The target, a putative outer membrane protein from Sphingobacteriaceae (possibly one domain of it): MKKYLIFAFVYLTISHFVLSCSDDDDTNPVMMDNQTFVSTAASSNQFEIMAGAQAVEKGSAEAVRSYGEHMVNDHGKAGEELKAIAETQGFTVPMELAAKEKANLDQLTPLTGEAFDKAFAQIMVKSHEDAVLLFSEAASQSGVPNSALRTWANEKLPTLEAHLEDAKALNTQINP

The starting design, a 75-residue minibinder: DDDEDDEEEAEELERELEEAAKMSLLDQIKAFLALVKKYRKRQEADESPSKKKFYKRIKKIFKKSLKRLLAAFAQ

The two are predicted to dock like this:
């Protein structure tokens, strides 16, 4: 019941924003922008790689270091896949992190020891919640118009959902 | 315990990390992490207190290298 209300809130908010952004053409549904999805996914991916590398280097708990290594490997592969699609389809993959990801990285960078572990686990839950929502939206019927991007978004969802569940388990261990 | 051998090894590690800079950024990160794991495993197996200074230096080298990698990624 609470999960249903949360999703309804998010859906309702997205619907109002999408309607505010629609043009005058009543017959064309509002779709997610291809380049915006590429840029947002790239920033998320690059952040997970950078944060994962920090976790391997300075994570105090083995579980934090292990989760970080999985992030580098899986998001490294996802980043290469996105770059290949972008090159084939004519999209740009920005090198710079978006403001949200930069803020999260800036929060993690000065931290060490247990303080790093606690912040890392919390950020991994939130960043993967955001990624699952982004990719679910991109893969939907009202998602990205580009079929290669939409197919790729759908293919990544099981991995992102597994990362989210693992992040929640990690967070329960680190922040009981 | 030979401090000169430890110094030479630490300097060689620094050179190895610098040579990795010729690779793609993702490959640099992967090579960096492999070295971090190698030395962590070695330190965990090493019961000698005389190596404390050496492993502290190794840790400083890795912190410096990671800082450079993060800065390069932000470019």
């Amino acid at each position: 019941m609470k999960k249903y209300l949360i999703f309804a809130f998010v859906y309702l908010t997205i619907s109002h924003f999408v309607l505010s952004c629609s043009d005058d053409d009543d017959t064309n549904p509002v779709m997610m922008d291809n380049q915006t999805f590429v840029s947002t996914a790239a920033s998320s991916n690059q952040f997970e790689i950078m944060a994962g590398a920090q976790a391997v280097e300075k994570g105090s708990a083995e579980a934090v270091r292990s989760y970080g290594e999985h992030m580098v490997n899986d998001h490294g592969k996802a980043g290469e896949e996105l770059k290949a699609i972008a090159e084939t389809q004519g999209f740009t993959v920005p090198m710079e992190l978006a403001a949200k990801e930069k803020a999260n990285l800036d929060q993690l960078t000065p931290l060490t020891g247990e303080a790093f572990d606690k912040a890392f686990a919390q950020i991994m839950v939130k960043s993967h919640e955001d990624a699952v929502l982004l990719f679910s939206e991109a893969a939907s019927q009202s998602g990205v118009p580009n079929s290669a991007l939409r197919t790729w978004a759908n293919e990544k969802l099981p991995t992102l959902e597994a990362h989210l569940e693992d992040a929640k388990a990690l967070n329960t261990q680190i922040n009981p | 315990d030979d401090d000169e051998d430890d110094e030479e090894e630490a300097e060689e590690l620094e050179r190895e990390l610098e040579e990795a800079a010729k690779m793609s950024l993702l490959d640099q990160i992967k090579a960096f992490l492999a070295l971090v794991k190698k030395y962590r495993k070695r330190q965990e197996a090493d019961e000698s207190p005389s190596k404390k200074k050496f492993y502290k230096r190794i840790k400083k080298i890795f912190k410096k290298s990671l800082k450079r990698l993060l800065a390069a990624f932000a470019q």

The site was mostly helical, with a hydrophobic patch (target I49, M50, A53, V56, V72) bordered by charged E57, R65, E69 and E80 and a loop at M95 to L97. The binder covered it with helix 2 (L26 to R40) and helix 3 (K59 to F73). All structures and binding outcomes here were computed, not measured. Mutations always refer to the binder, and each variant was compared with its parent, the best design up to that point.

L33→F + F62→Y + K63→E + F73→V gave a much poorer predicted binder, with no reliable pose. Binder L33 had rested on target A53, V56 and V72, where a ring may have been too bulky. E63 also put an acid near target E57, so the cause remained ambiguous.

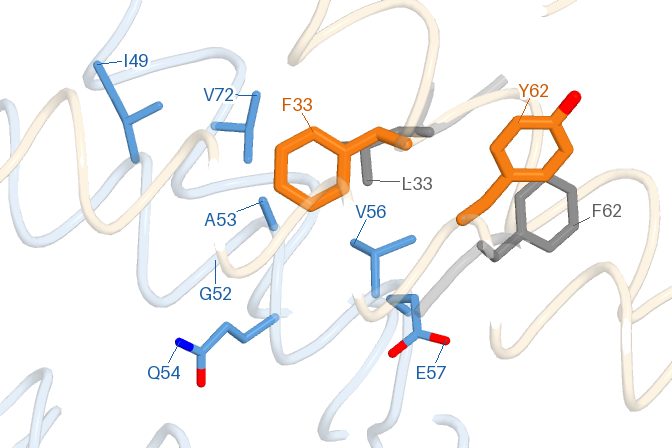
L33→F and F62→Y laid onto the parent's pose near target A53, V56, E57 and V72, with old side chains gray, new ones orange and target residues blue. Dashes in these pictures mark polar contacts in a single prediction; the description keeps to bonds found in a majority of the models.

L26→Y + K59→N + K63→N + L70→F was a far poorer predicted binder and could not be placed with confidence. It removed two lysines near target E57, including the salt-bridging K59, and enlarged the side chains facing target G76 and M50. No single effect could be separated out.

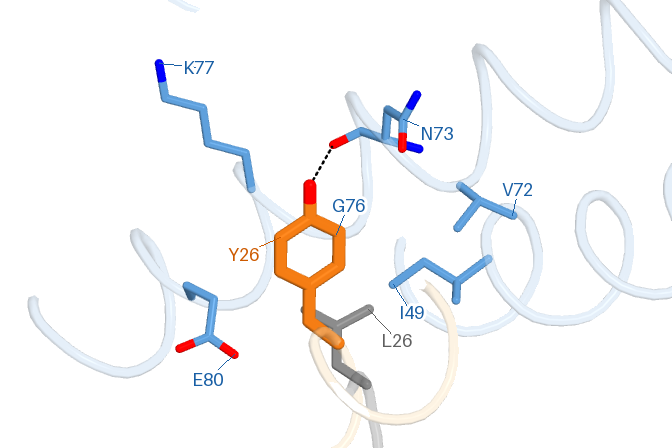
L26→Y near target G76, K77 and E80.

L33→I + L70→F + A74→Q made a better predicted binder and became the parent. On helix 2, I33 kept target V56 and V72 but traded A53 for E69. On helix 3, F70 held M50 and Q54 and also reached L105, while Q74 grazed L97. The ring's wider hydrophobic coverage may have helped, though the credit belonged to the set.

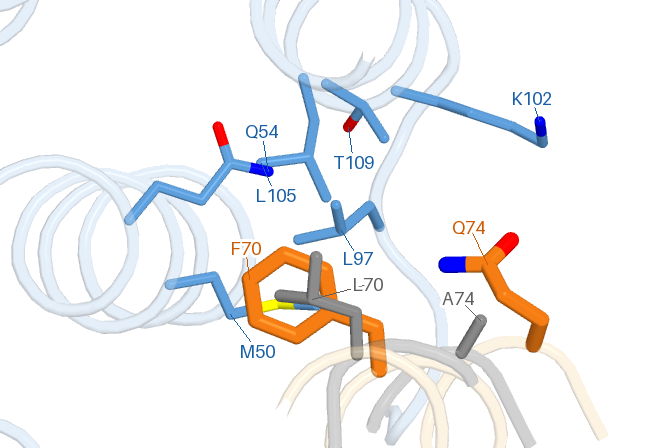
L70→F and A74→Q among target M50, Q54, L97 and L105.

With L26→A + F32→Q + K59→Q + F73→Y, the design became a much poorer predicted binder. A26 kept only a faint touch on target G76, Q32 lost the ring's contact with E57, and binder D27 came near the like-charged E80. Y73 added target M95, but that probably could not offset the lost packing.

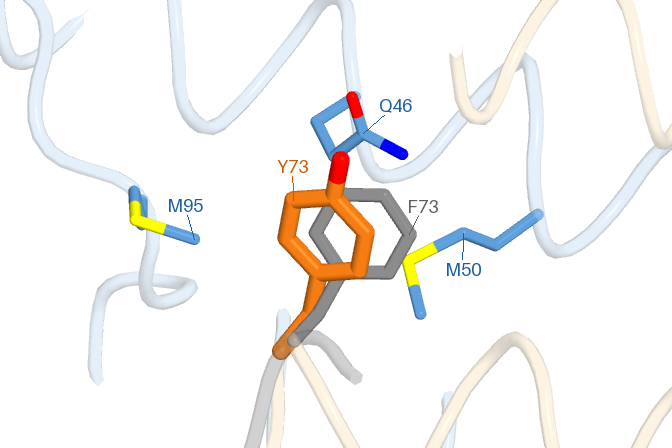
F73→Y beside target Q46, M50 and M95.

K37→E + K63→Y + F70→Y produced a far poorer predicted binder, without a trustworthy pose. Binder K37 had formed a salt bridge with target E69, so reversing its charge plausibly caused repulsion. Y70 also brought a hydroxyl to the hydrophobic contact with M50 and L105.

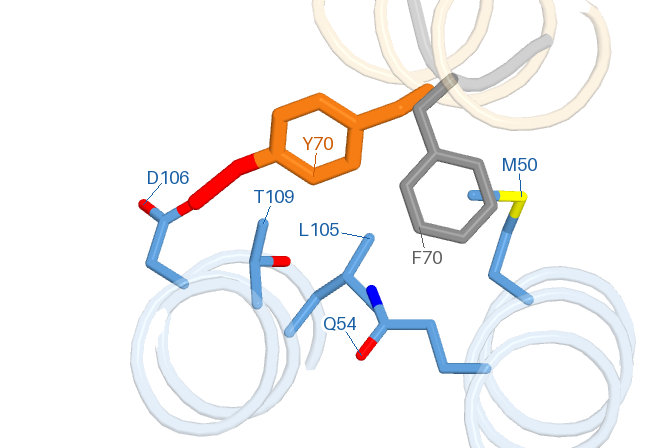
F70→Y near target M50, Q54 and L105.

V36→H + R40→Y + F70→W was likewise a much poorer predicted binder with no dependable pose. Rings replaced the compact V36, which had sat against target V56 and E57, and R40, which had hydrogen-bonded to their backbone. Crowding there or around the larger W70 was possible.

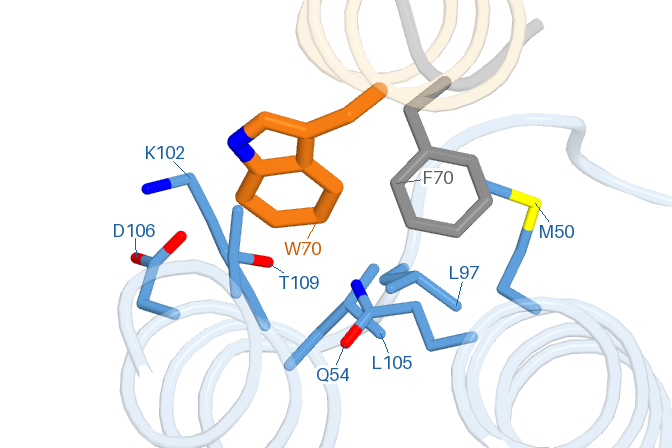
F70→W near target M50, Q54, L97 and L105.

R40→W alone gave a poorer predicted binder. Tryptophan still lay against target R65 and hydrogen-bonded to the V56 backbone, but the bond to the E57 backbone disappeared. Removing the like charge beside R65 and gaining a salt bridge from binder E44 to R65 did not compensate, suggesting that arginine's multiple hydrogen-bond donors mattered more.

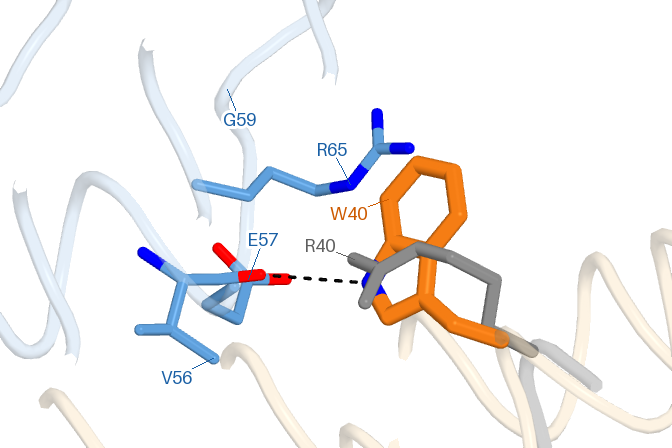
R40→W beside target V56, E57 and R65.

K37→Y yielded a far poorer predicted binder. Tyrosine hydrogen-bonded to target E69 and touched V56, and binder I29 and F62 gained contacts too, but the salt bridge was gone. A neutral hydrogen bond seemed a weak substitute for the charge pair.

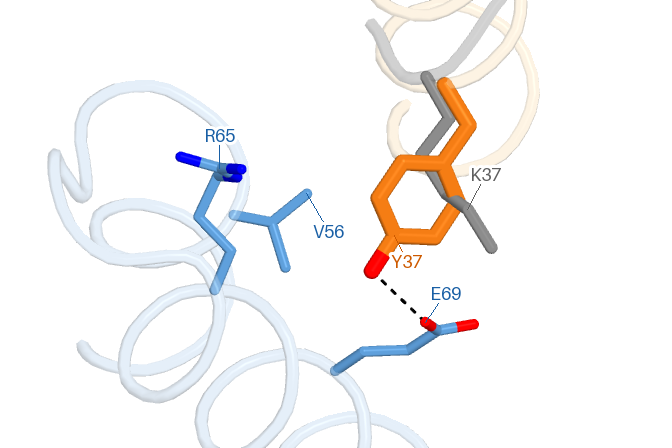
K37→Y near target V56, R65 and E69.

A much poorer predicted binder came from L26→V + K37→M + R40→H + K63→E, whose pose was uncertain. It shortened the side chain over target G76 and E80, removed the charge opposite E69, replaced the backbone-binding arginine and put an acid near E57. Any of these could have contributed.

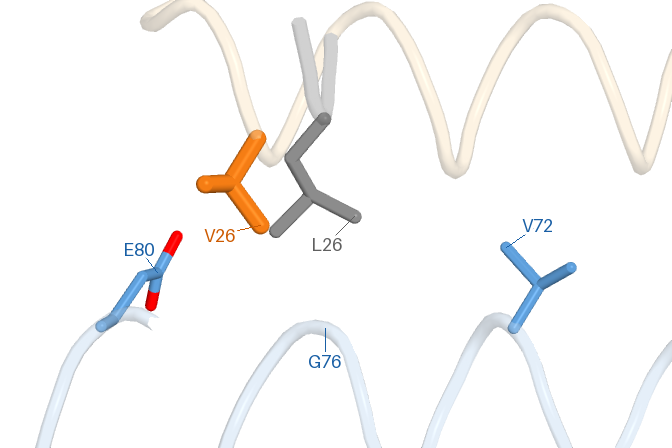
L26→V near target V72, G76 and E80.

K37→L was a far poorer predicted binder. Leucine lay against target V56 and E69 but could not form a salt bridge. Binder R40 also lost its bond to the E57 backbone, and E44 came near the like-charged target E62. As with tyrosine, extra packing apparently could not replace the positive charge.

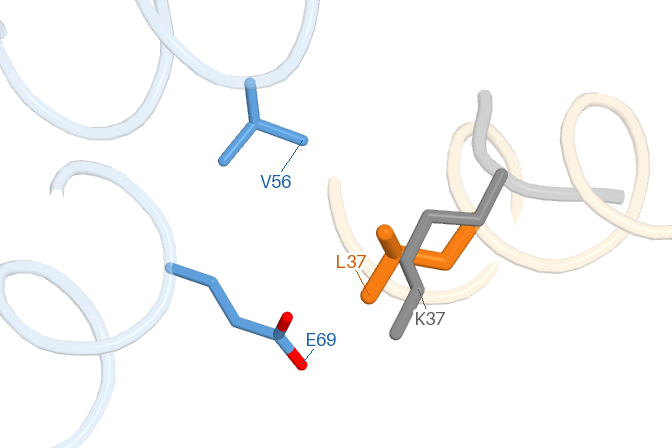
K37→L beside target V56 and E69.

K30→Y gave a better predicted binder and was carried forward. On helix 2, the lysine had only brushed target N73, whereas tyrosine settled against V72, and binder L26 and I29 picked up I49. The ring probably extended the hydrophobic interface at little cost, since this lysine had no salt bridge to lose.

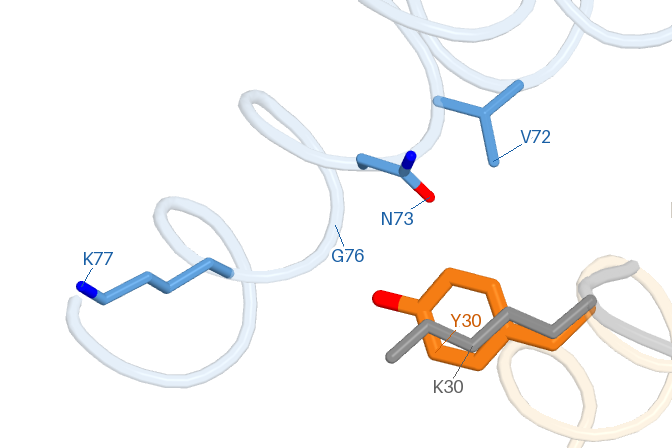
K30→Y among target V72, N73, G76 and K77.

I33→L + V36→A + Q74→A made a much poorer predicted binder that found no convincing pose. Two mutations restored starting residues, while A36 trimmed the side chain covering target V56 and E57. Looser packing around V56, which binder I33 also touched, was one possible explanation.

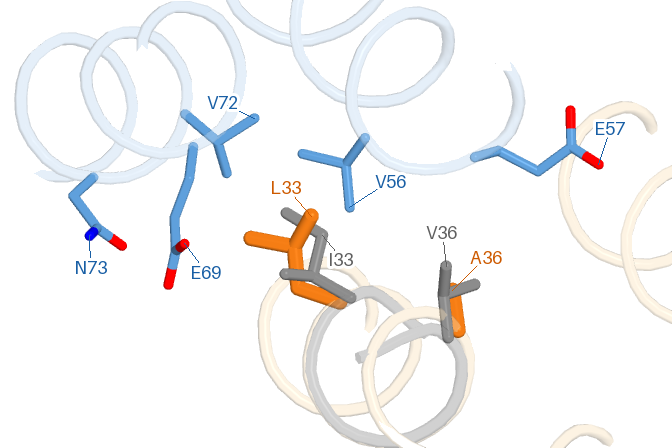
I33→L and V36→A near target V56, E57 and V72.

For V36→K + R40→F + E44→S, the result was a far poorer predicted binder, again without a reliable placement. K36 put a long, charged side chain at a hydrophobic contact with target V56. F40 had no side-chain donors for the target backbone, and S44 removed the acid that had paired with target R65.

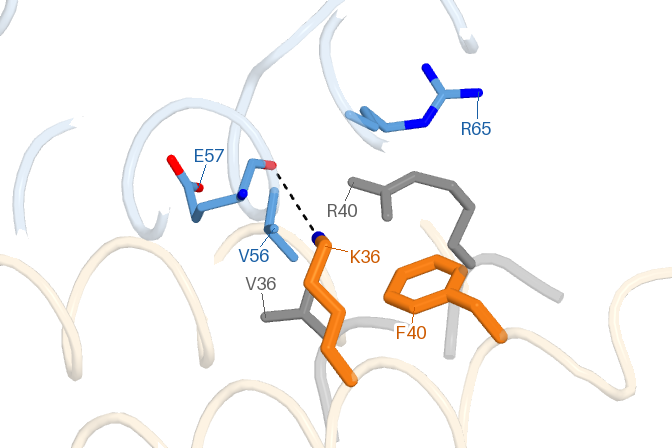
V36→K and R40→F near target V56, E57 and R65.

R40→L was a poorer predicted binder. Leucine only skimmed target V56 and R65 and made neither backbone hydrogen bond. Together with the tryptophan result, this suggested that the position needed arginine's reach and polar tip.

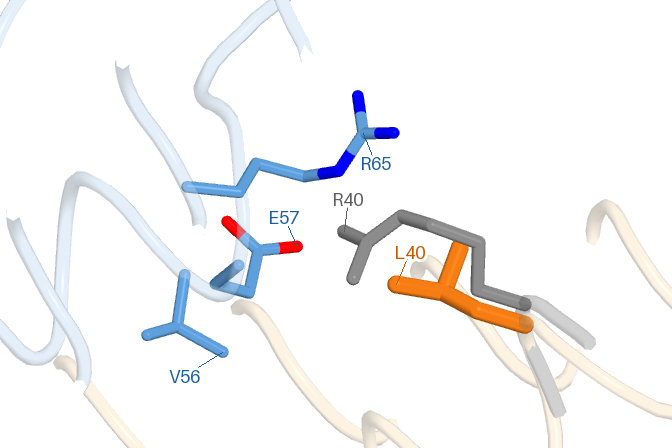
R40→L beside target V56, E57 and R65.

I33→L + K37→R + A72→I turned out a much poorer predicted binder. L33 kept target V56 and V72 and added A53, R37 preserved the salt bridge to E69, and binder I72 lightly touched M95. These contacts did not explain the drop, but they showed that keeping the charge pair was no guarantee.

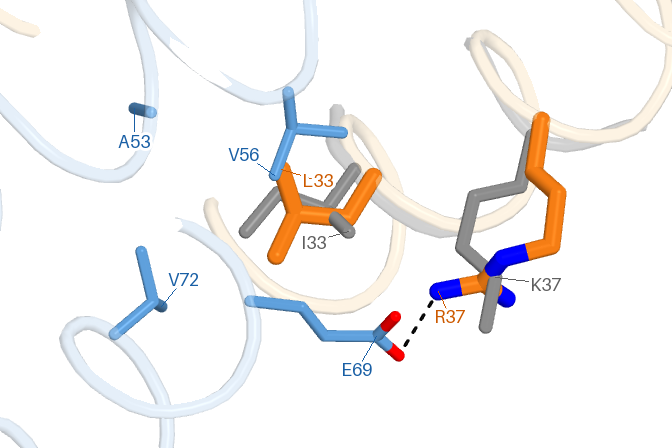
I33→L and K37→R near target A53, V56, E69 and V72.

L25→F + S48→T + K63→R + F73→H made a better predicted binder and became the parent. F25 lay against target M50, where leucine had only grazed M95, and R63 made fuller contact with E57. H73 gave up M50, hydrogen-bonded to Q46 and touched M95, while loop residue T48 stayed off the interface. Binder Q74 gained contacts with M50, E96 and the M95 backbone, although K59 lost its salt bridge and hydrogen bond to E57. Covering M50 with a new ring while satisfying its polar surroundings may have helped, but no mutation was tested alone.

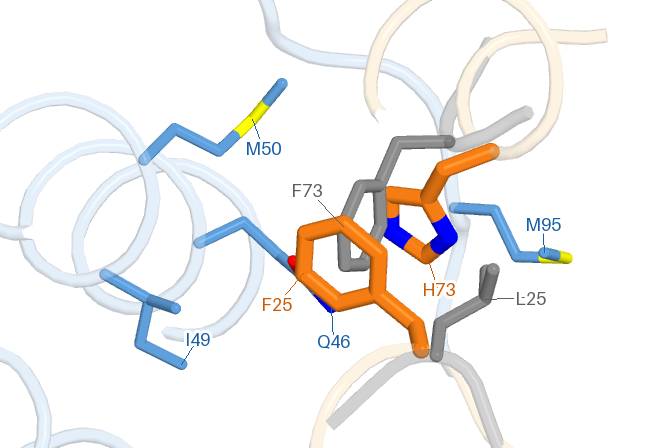
F73→H and L25→F among target Q46, I49, M50 and M95.

Q74→A was about equally good as a predicted binder, so the parent stayed. Glutamine had touched target M50 and E96 and hydrogen-bonded to the backbone of M95 and L97, whereas alanine merely brushed E96. Binder H73 gained a bond to the M95 backbone and F25 reached Q46, which may have made up the difference.

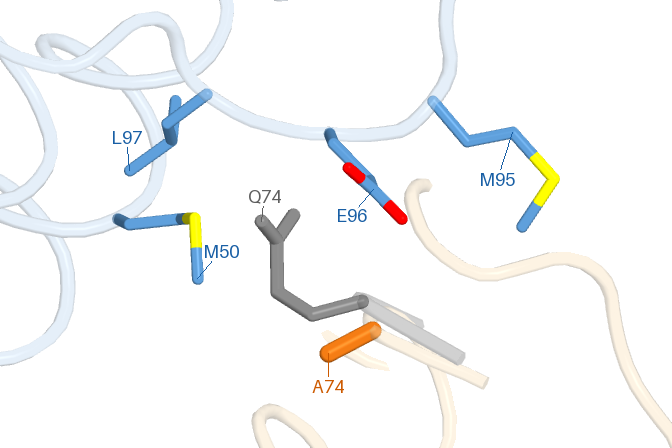
Q74→A beside target M50, M95, E96 and L97.

The best design overall carried L25→F + K30→Y + L33→I + S48→T + K63→R + L70→F + F73→H + A74→Q. It was a far better predicted binder than the start, with a confidently modelled interface.

Its sequence: DDDEDDEEEAEELERELEEAAKMSFLDQIYAFIALVKKYRKRQEADETPSKKKFYKRIKKIFRKSLKRLFAAHQQ

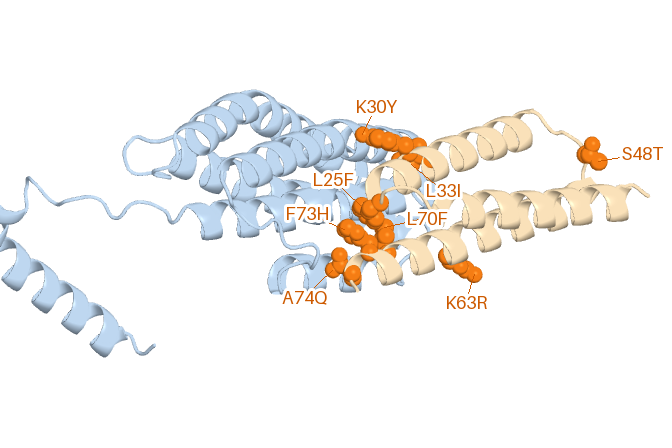
The whole final complex, with the target pale blue, the binder pale orange and side chains that differ from the start as orange spheres.

For this target, the predictions favored hydrophobic coverage flanked by specific polar contacts. The clearest evidence, from single mutations, supported binder K37 paired with target E69, R40 bonded to the backbone of V56 and E57, and an aromatic Y30 against V72. Between them, the favored design used aliphatic I29, I33 and V36 over target I49, A53, V56 and V72, with L26 on G76 and L66 on A53.

Support for F25 and F70 around target M50, H73 at Q46 and R63 at E57 came only from combined mutations, and Q74 appeared dispensable. The predictions argued against neutral replacements for K37 and hydrophobic ones for R40, even when new contacts appeared. More tentatively, they disfavored acids facing target E57 or E69, shrinking binder L26, and moving away from valine at 36.